Tuning an antibody Fv against a Bacteroidota HMA domain-containing protein

The target is an HMA domain-containing protein from Bacteroidota, and the sequence used here may be a single domain of it.

Target sequence: MTLRIKIKNCTDCKMSITKEPEAVEAFINSKEKIEVETNDQEDNISINIGKNEDGTIYVQIWDALKTEYVIYKDGKNLFEEYL

Its binding site spans several strands and neighbouring loops, where glutamates lie among aromatic and small nonpolar side chains. The binder is an antibody Fv with chains VH and VL, each numbered sequentially rather than by an antibody scheme.

Starting design: VH: QVQLVQSGAEVKKPGASVKVSCKAFGYTFTIGAMHWVRQAPGQGLEWVGWIFPLSGRTNYAQKFQGRVTMTRDTSISTAYMELSRLRSDDTAVYYCARFYVLDGNTFIWGQGTMVTVSS VL: DIQMTQSPSSVSASVGDRVTIACRASESVRKYLNWYQQRPGKAPQLLIYAASSLQSGVPSRFSGSGSGTDFTLTINSLQPEDFATYYCQQFDSRGSTFGGGTKLEIK

This is the structural model for those sequences.
Amino acid sequence: MTLRIKIKNCTDCKMSITKEPEAVEAFINSKEKIEVETNDQEDNISINIGKNEDGTIYVQIWDALKTEYVIYKDGKNLFEEYL
Amino acid sequence: QVQLVQSGAEVKKPGASVKVSCKAFGYTFTIGAMHWVRQAPGQGLEWVGWIFPLSGRTNYAQKFQGRVTMTRDTSISTAYMELSRLRSDDTAVYYCARFYVLDGNTFIWGQGTMVTVSS
Amino acid sequence: DIQMTQSPSSVSASVGDRVTIACRASESVRKYLNWYQQRPGKAPQLLIYAASSLQSGVPSRFSGSGSGTDFTLTINSLQPEDFATYYCQQFDSRGSTFGGGTKLEIK
């Protein structure tokens, strides 16, 4: 069964999104949203939220037992252009 | 032809600072973290920290907190590691490295930069 | 901080032997574990990533296994070029940690 988690940047600033373990990072703008999709097995998505030095928010996404998951923005793989 | 090219060897006195550069070629510099690792002569590998070039966010090993600063200049695809208050036991080869990327083919180490701290 | 304990610290072996090197993490690192070979005067070279995946160009006599806290690197039919130092490495968003290394010497 596919798990889908929606995350929206409701802050007034850019938000950084990190996908682990690939250690890749992208920004999303204020009011933008992403969708984390993983397969329907015993997946354990971890989401770590913190502040950068400038006070902006970072969101770090980690699959505890699997590395096969995708982060979508507007229906497209957020990191596809880096493949 | 993904490649990391580091600045040349340095000789420093105790108490000085050193700044090592690492220029990236053949991939999008801002996509993911750049790591720094050192190796003292005859010793094992020791992780120093990482920087995400896009945001500039850093994470340093506890041992180096307060003495290391990692920066980057995205316009020239270059990462920097500065180590201050140098001691003789900071003598080591310093590497920049990428450990994991989306395409699986870019586990890369720079050639290393020897930093010698002589008392 | 995660501690990586690597054993043995050195091993003497003959060409043709099977050698097993162990790496233990102080807490689970799942499959996020790499193995490197380092020859004197050279940067480390990746052998195994994600615990068991063989890097391109690495001979099939190298294999990795394990998950969680206990991992092994196995070299089947040791060759003269395999005498080097081997390191395990974990990495995650918190950072990276290397094992202390295993020096593989000719008997």
């Amino acid at each position: 069964m596919t798990l889908r988690i929606k995350i929206k940047n409701c802050t007034d600033c850019k938000m950084s999104i990190t996908k682990e373990p690939e250690a890749v990072e992208a920004f999303i703008n204020s009011k933008e949203k992403i969708e984390v999709e993983t397969n329907d097995q015993e997946d354990n998505i971890s989401i770590n939220i913190g502040k950068n030095e400038d006070g902006t928010i970072y969101v770090q996404i980690w699959d505890a037992l699997k590395t096969e998951y995708v982060i979508y923005k507007d229906g497209k793989n957020l990191f596809e252009e880096y493949l | 032809q993904v490649q990391l090219v580091q600045s040349g060897a340095e000789v420093k006195k105790p108490g000085a600072s050193v700044k090592v550069s690492c220029k990236a070629f053949g991939y999008t510099f801002t996509i993911g973290a750049m790591h720094w690792v050192r190796q003292a002569p005859g010793q094992g590998l020791e992780w120093v920290g990482w920087i995400f070039p896009l945001s500039g966010r850093t994470n340093y090993a506890q041992k180096f907190q307060g003495r290391v600063t990692m920066t980057r200049d995205t316009s020239i695809s270059t990462a920097y590691m500065e180590l201050s208050r140098l001691r003789s036991d900071d003598t080591a080869v310093y590497y920049c490295a990428r450990f994991y990327v989306l395409d699986g083919n870019t586990f890369i180490w720079g050639q290393g930069t020897m930093v010698t701290v002589s008392s | 901080d995660i501690q990586m304990t690597q054993s043995p610290s050195s091993v003497s072996a003959s060409v043709g032997d099977r050698v097993t090197i162990a790496c233990r993490a102080s807490e689970s690192v799942r499959k996020y574990l790499n193995w490197y070979q380092q020859r004197p005067g050279k940067a480390p070279q990746l052998l195994i990533y994600a615990a068991s995946s063989l890097q391109s160009g690495v001979p099939s006599r190298f294999s990795g296994s394990g998950s969680g806290t206990d991992f092994t690197l196995t070299i089947n039919s040791l060759q003269p070029e395999d005498f080097a130092t081997y390191y395990c490495q974990q990495f995650d968003s918190r950072g990276s940690t290397f094992g202390g290394g295993t020096k593989l010497e000719i008997k």

At the outset, VH Ile31 and Ala33 form backbone-to-backbone hydrogen bonds with target Glu25 and Ala23, respectively. CDR-H2 lies over the same strand, CDR-H3 reaches target Tyr82 and Leu83, and VL gathers around target Trp62. However plausible they seem, all structures and binding effects here are computed predictions, not measurements. Each design is compared with the parent sequence, meaning the best one up to that point.

1. Up, down, or flat: where does binding go after changing VL arginine 30 to threonine? Result: Up, by prediction. In CDR-L1, the arginine hydrogen-bonds to the backbone of target Ala64, whereas threonine rests against that residue. Nearby, VL Tyr32 moves its hydrogen bond from the backbone of target Asp63 to that of Thr67, and both it and VL Asp92 lose their packing with target Trp62. A compact side chain may let these loops settle together more comfortably. The change is carried forward.

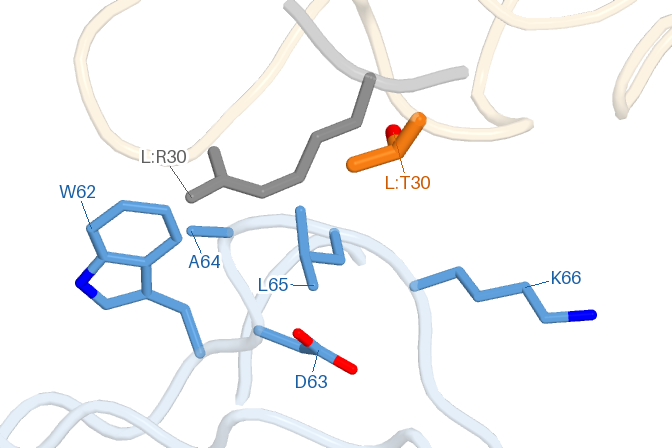
VL arginine 30 to threonine, with the old side chain in gray, the new one in orange, and target Trp62, Asp63, Ala64, Leu65 and Lys66 in blue. Dashes in these pictures mark polar contacts in a single prediction; the description keeps to bonds found in a majority of the models.

2. Would changing VH arginine 57 to glutamate and VL phenylalanine 91 to leucine disrupt binding? Result: Yes, predicted binding is severely disrupted. In the parent sequence, VH Arg57 of CDR-H2 forms a salt bridge with target Glu25, hydrogen-bonds to Thr18 and leans on Tyr58, while VL Phe91 of CDR-L3 meets target Pro21. The variant cannot be placed reliably, so its contacts are unknown. Repulsion between the new glutamate and target Glu25 is a reasonable suspicion, but neither change is tested alone. Neither is kept.

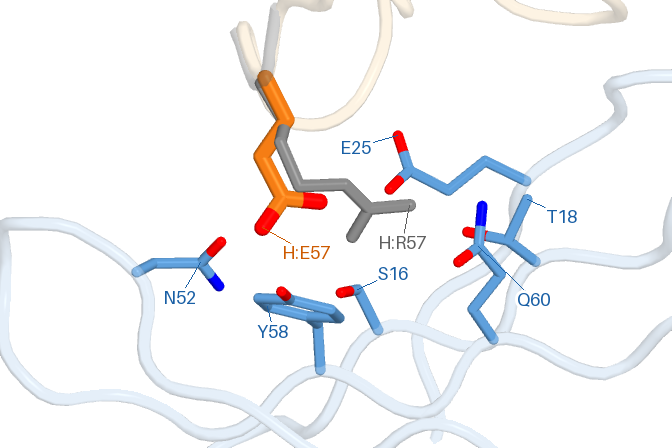
VH arginine 57 to glutamate, overlaid on the parent pose near target Ser16, Thr18, Glu25, Asn52, Tyr58 and Gln60.

3. Claim: changing VH phenylalanine 52 to valine and VL tyrosine 32 to phenylalanine gives a better binder than the parent sequence. Agree or disagree? Result: Disagree; it is predicted to bind far worse. VH Phe52 of CDR-H2 covers target Thr18, Ala23, Val24 and Glu25, while VL Tyr32 touches target Pro21 and hydrogen-bonds to the Thr67 backbone. No dependable complex emerges for the variant. Valine offers less surface than an aromatic ring, and phenylalanine lacks tyrosine's hydroxyl, so either loss could matter. Both changes are dropped.

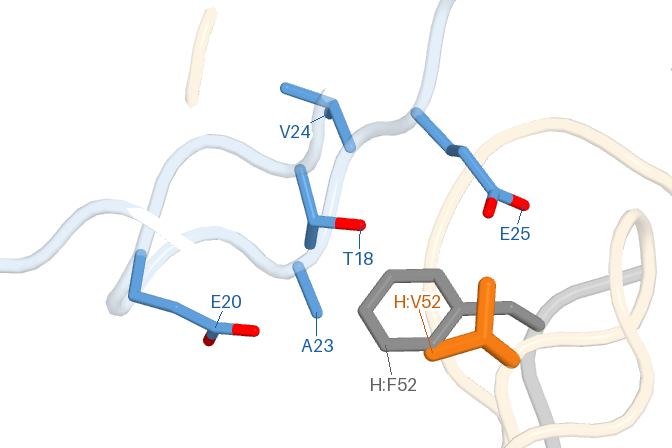
VH phenylalanine 52 to valine, beside target Thr18, Glu20, Ala23, Val24 and Glu25.

4. Is VL phenylalanine 91 to threonine an upgrade? Result: No, more of a sidegrade, with predicted binding about the same. The ring lies against target Pro21, whereas threonine makes no lasting target contact, and VH Leu102 also slips off target Leu83. The ring therefore seems dispensable. This points toward VH position 57 as the trouble in design 2, although leucine and threonine need not behave alike at VL position 91. The parent sequence stays.

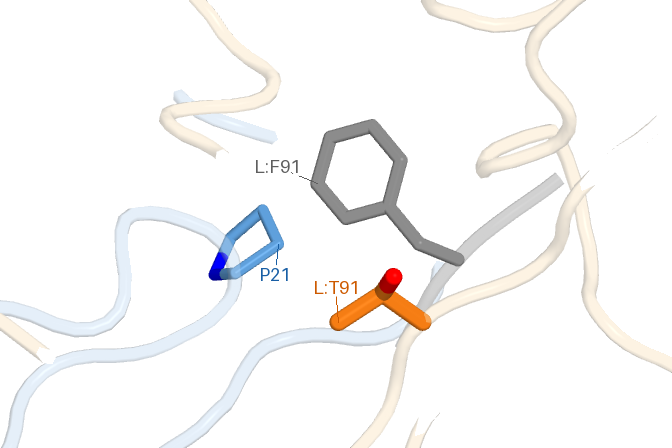
VL phenylalanine 91 to threonine, with target Pro21.

5. How does VL tyrosine 32 to methionine rate as a change to binding? Result: Very harmful, the prediction suggests. The tyrosine both packs against target Pro21 and bonds to the Thr67 backbone, and with methionine the binder's placement becomes uncertain. A flexible thioether supplies neither a flat ring nor a hydrogen-bond donor. Design 3 also removes the hydroxyl, but its accompanying change leaves the roles of ring and hydroxyl unresolved. Tyrosine is retained.

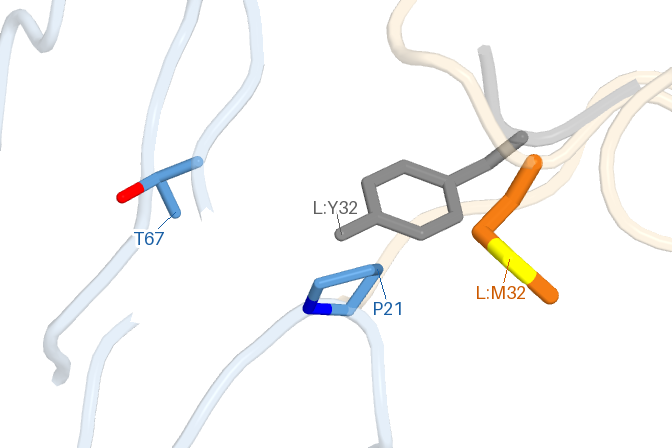
VL tyrosine 32 to methionine, overlaid on the parent pose beside target Pro21 and Thr67.

6. Suppose the change VH phenylalanine 52 to glycine is introduced. What happens to binding? Result: It is expected to weaken greatly. Glycine removes the whole side chain that spans target Thr18 and Ala23 through Glu25, and the variant has no trustworthy bound arrangement. Lost packing, perhaps with a looser CDR-H2, is the likely cause. A need for a broad side chain here would also fit the valine in design 3. Phenylalanine stays.

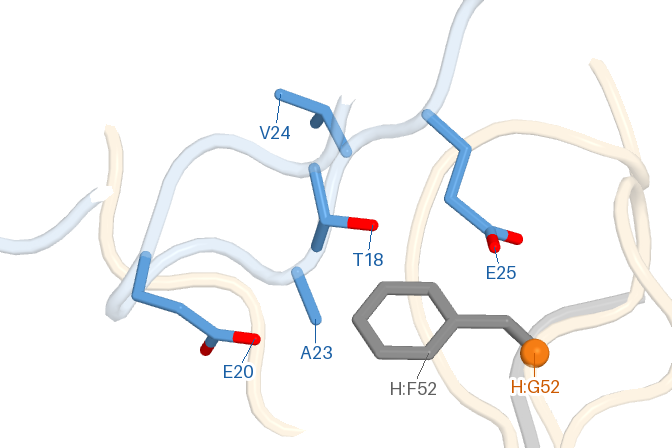
VH phenylalanine 52 to glycine, with target Thr18, Glu20, Ala23, Val24 and Glu25.

7. Up, down, or flat: where does binding go after changing VH leucine 54 to isoleucine? Result: Sharply down, as modelled. This CDR-H2 leucine lies along target Glu25, Ala26 and Phe27, but no reliable contacts can be assigned to the isoleucine variant. The two side chains are equal in size and similarly nonpolar, so shape may be the issue: isoleucine branches closer to the backbone and could crowd the loop. Leucine is kept.

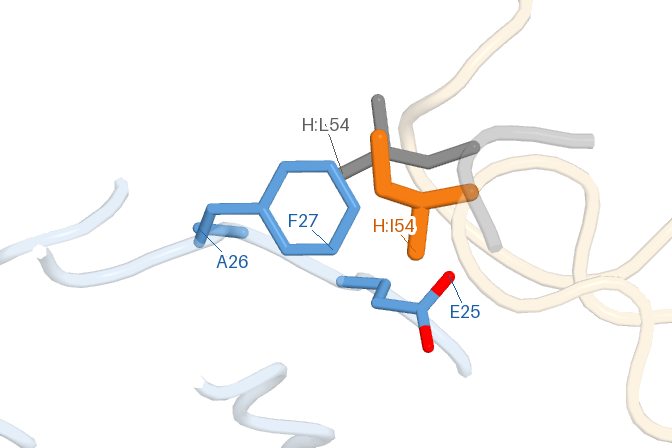
VH leucine 54 to isoleucine, overlaid on the parent pose next to target Glu25, Ala26 and Phe27.

8. Would changing VH valine 101 to lysine disrupt binding? Result: No, it enhances predicted binding. The CDR-H3 valine has no persistent contact with the target. Lysine only grazes target Leu83, and neighbouring VH Leu102 loses its packing on that residue. These contacts do not explain the gain, though a flexible, positive side chain may suit such an acidic surface. The change joins the parent sequence.

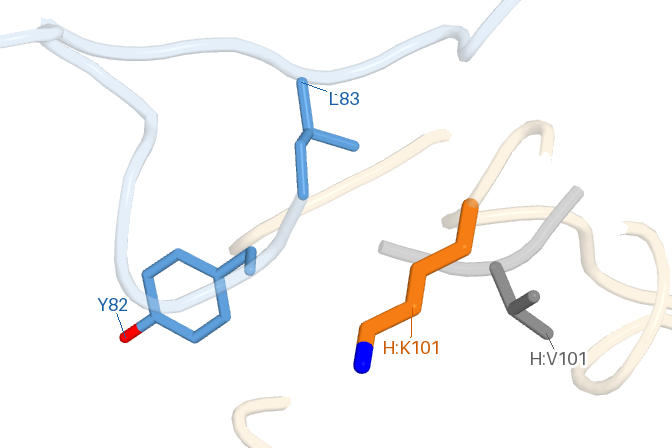
VH valine 101 to lysine, near target Tyr82 and Leu83.

9. Claim: changing VH lysine 101 to tryptophan gives a better binder than the parent sequence. Agree or disagree? Result: Disagree; computed binding is far worse. Where lysine just brushes target Leu83, tryptophan presses against Pro21 and Glu22, and VH Tyr100 gains contact with target Val24. Added packing need not mean a better design. The bulky ring may shift the fit, and any benefit from the positive charge is gone. Lysine remains.

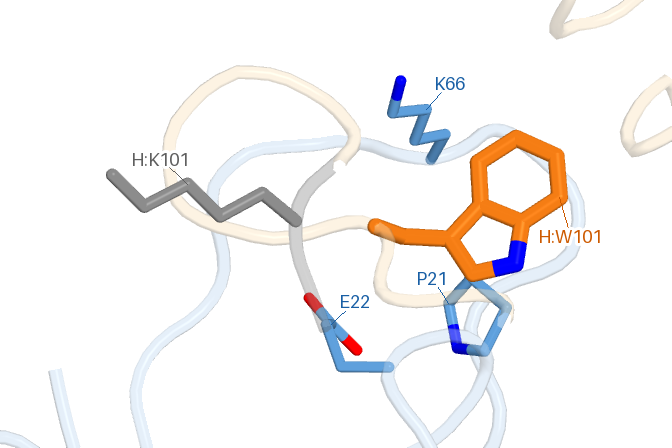
VH lysine 101 to tryptophan, with the parent binder overlaid on the new pose near target Pro21, Glu22 and Lys66.

10. Is VH phenylalanine 99 to tyrosine, together with VL aspartate 92 to leucine, an upgrade? Result: No, a large predicted downgrade. VH Phe99 in CDR-H3 has no stable target contact, and VL Asp92 in CDR-L3 only skims target Trp62. The variant yields no convincing complex, and such sparse contacts do not say why. Either residue might support the shape of its loop, but their effects cannot be separated. Neither change is adopted.

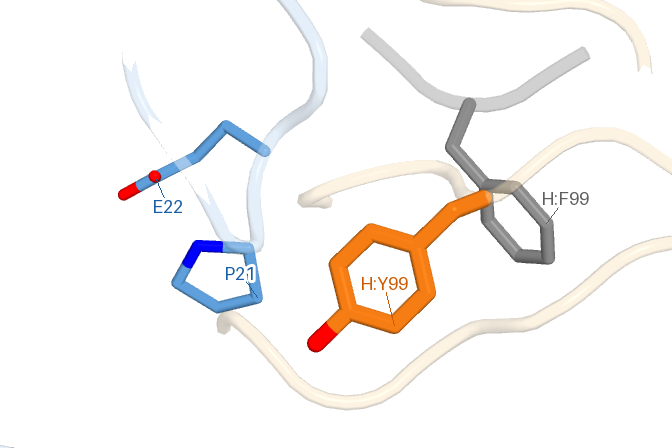
VH phenylalanine 99 to tyrosine, with target Pro21 and Glu22.

11. How does VL lysine 31 to aspartate, combined with VL serine 93 to threonine, rate as a change to binding? Result: Harmful, by prediction. VL Lys31 in CDR-L1 sits near the like-charged target Lys66. Aspartate instead packs against that lysine, which also gains a hydrogen bond to the VL Ala50 backbone. In CDR-L3, threonine preserves serine's backbone hydrogen bond to target Gln60 and its contact with Trp62. These contacts look favorable and leave the decline unexplained, with neither change singled out. Both are discarded.

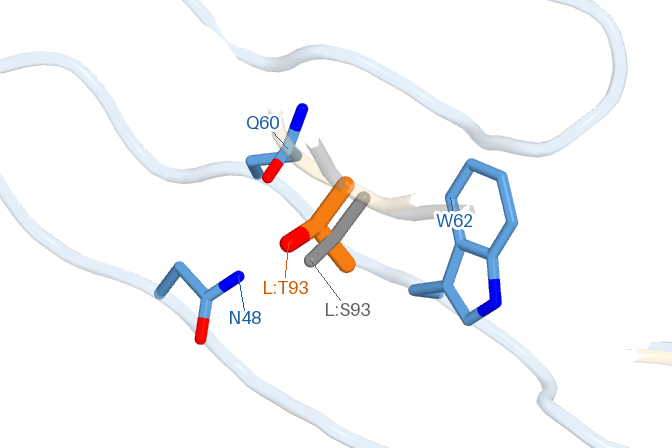
VL serine 93 to threonine, beside target Asn48, Gln60 and Trp62.

12. Suppose the change VH leucine 102 to histidine is introduced. What happens to binding? Result: It is expected to weaken. By this stage the CDR-H3 leucine has no consistent target contact, and histidine makes none either. Elsewhere, VH Phe99 comes against target Glu22, and VH Lys101 hydrogen-bonds to the target Leu83 backbone. Those gains do not account for the loss, which may arise indirectly through loop shape. Leucine stays.

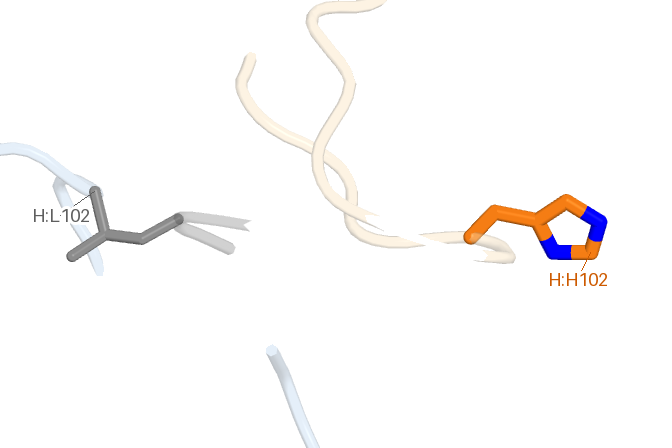
VH leucine 102 to histidine, with the parent binder overlaid on the new pose and no target residue close enough to draw.

13. Up, down, or flat: where does binding go after changing VL threonine 30 to leucine? Result: Far down, as computed. Threonine nestles against target Trp62 and Ala64, whereas leucine meets Lys66 instead. New contacts elsewhere do not compensate: VH Arg57 regains a salt bridge with target Glu25, VH Tyr100 touches target Val24, and VL Phe91 touches target Pro21. Since arginine and leucine both trail threonine, this position appears to prefer a small side chain. Threonine is retained.

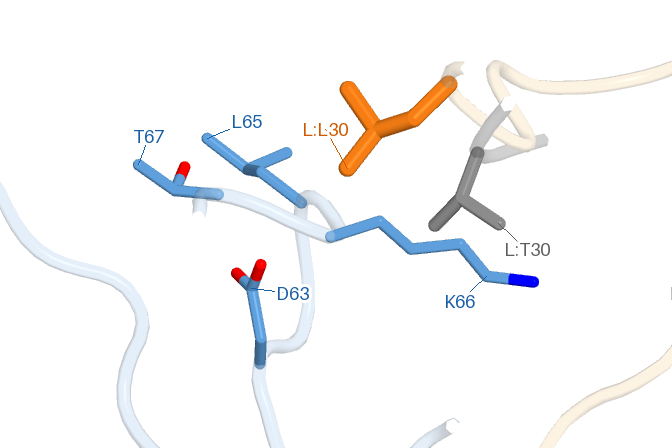
VL threonine 30 to leucine, with the parent binder overlaid on the new pose near target Asp63, Leu65, Lys66 and Thr67.

14. Would changing VH glycine 32 to valine and VH aspartate 103 to lysine disrupt binding? Result: No, modelled binding improves. In CDR-H1, glycine scarcely reaches target Ala23 and Val24, while valine packs against both. In CDR-H3, aspartate has no regular target partner, but lysine hydrogen-bonds to the backbone of target Glu80, lies against Tyr82 and pairs backbone to backbone with it. Filling a nonpolar gap and reversing a negative charge near target glutamates could each help, so the credit belongs to the pair. Both are carried forward.

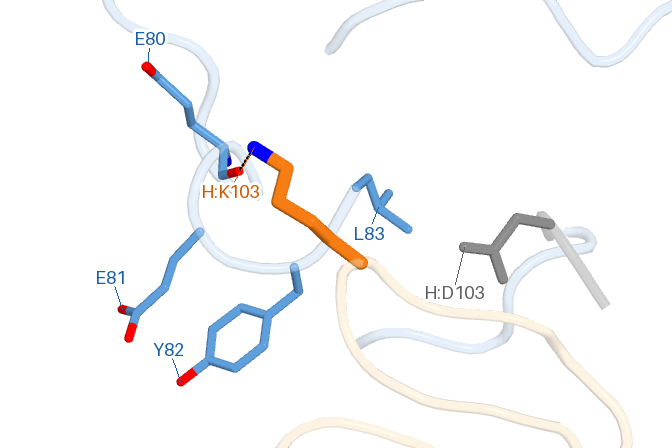
VH aspartate 103 to lysine, alongside target Glu80, Glu81, Tyr82 and Leu83.

15. Claim: changing VH threonine 28 to asparagine and VH tyrosine 100 to arginine gives a better binder than the parent sequence. Agree or disagree? Result: Disagree; it is predicted to bind much worse. VH Thr28 of CDR-H1 hydrogen-bonds to and rests on target Tyr82, whereas asparagine bonds to Glu81. VH Tyr100 of CDR-H3 covers target Pro21 and Glu22, whereas arginine merely grazes Tyr82. VH Ile31, Ser55 and Phe99 gain packing, but VH Val32 leaves target Ala23, and the hydrogen bonds from VH Arg57 to target Thr18 and from VH Lys103 to target Glu80 disappear. Either change could drive this rearrangement, and neither is kept.

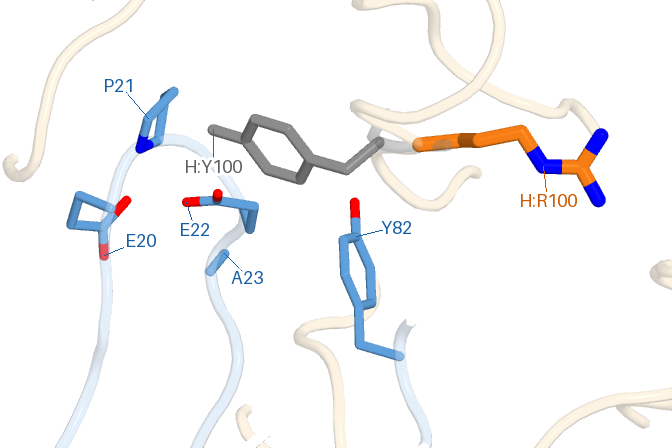
VH tyrosine 100 to arginine, with target Glu20, Pro21, Glu22, Ala23 and Tyr82.

The best overall is design 14, which is predicted to bind far better than the start and has a confidently modelled interface. It combines VL arginine 30 to threonine, VH valine 101 to lysine, VH glycine 32 to valine and VH aspartate 103 to lysine.

Final design: VH: QVQLVQSGAEVKKPGASVKVSCKAFGYTFTIVAMHWVRQAPGQGLEWVGWIFPLSGRTNYAQKFQGRVTMTRDTSISTAYMELSRLRSDDTAVYYCARFYKLKGNTFIWGQGTMVTVSS VL: DIQMTQSPSSVSASVGDRVTIACRASESVTKYLNWYQQRPGKAPQLLIYAASSLQSGVPSRFSGSGSGTDFTLTINSLQPEDFATYYCQQFDSRGSTFGGGTKLEIK

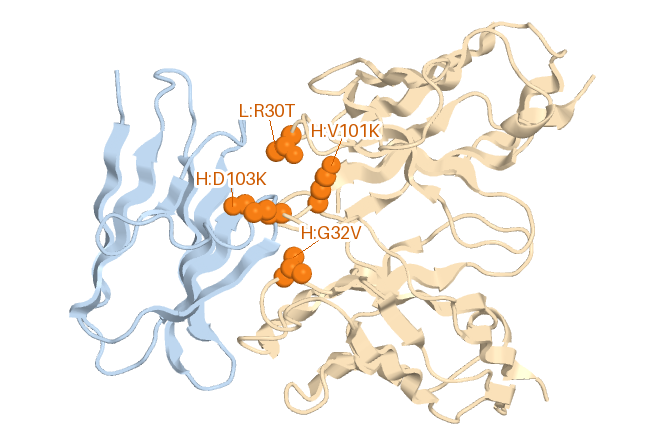
The whole final complex, with the target in pale blue, the binder in pale orange, and side chains that differ from the start as orange spheres.

The predictions favor a binder that follows the target strand from Ala23 to Phe27. VH Ile31 and Ala33 supply backbone hydrogen bonds, supported by an aromatic ring at VH 52 and leucine at VH 54. VH Ser55 bonds to target Glu25, and VH Arg57 reaches target Thr18 and Tyr58.

Near the target's acidic C-terminal stretch, they favor lysine at VH 101, and also lysine at VH 103 when paired with valine at VH 32 against the strand. VH Thr28 holds target Tyr82, and tyrosines at VH 100 and VL 32 meet target Pro21. Beside target Trp62 and Ala64, compact threonine is the preferred residue among those tried at VL 30, while VL 91 can do without its ring.

The predictions argue against stripping the ring from VH 52 or VL 32, isoleucine at VH 54, tryptophan at VH 101, histidine at VH 102 and longer side chains at VL 30. Glutamate at VH 57 is also suspect, though it appears only in a paired change. Positive charge seems to help at particular positions, but neither complementary charge nor extra contacts alone ensure better predicted binding.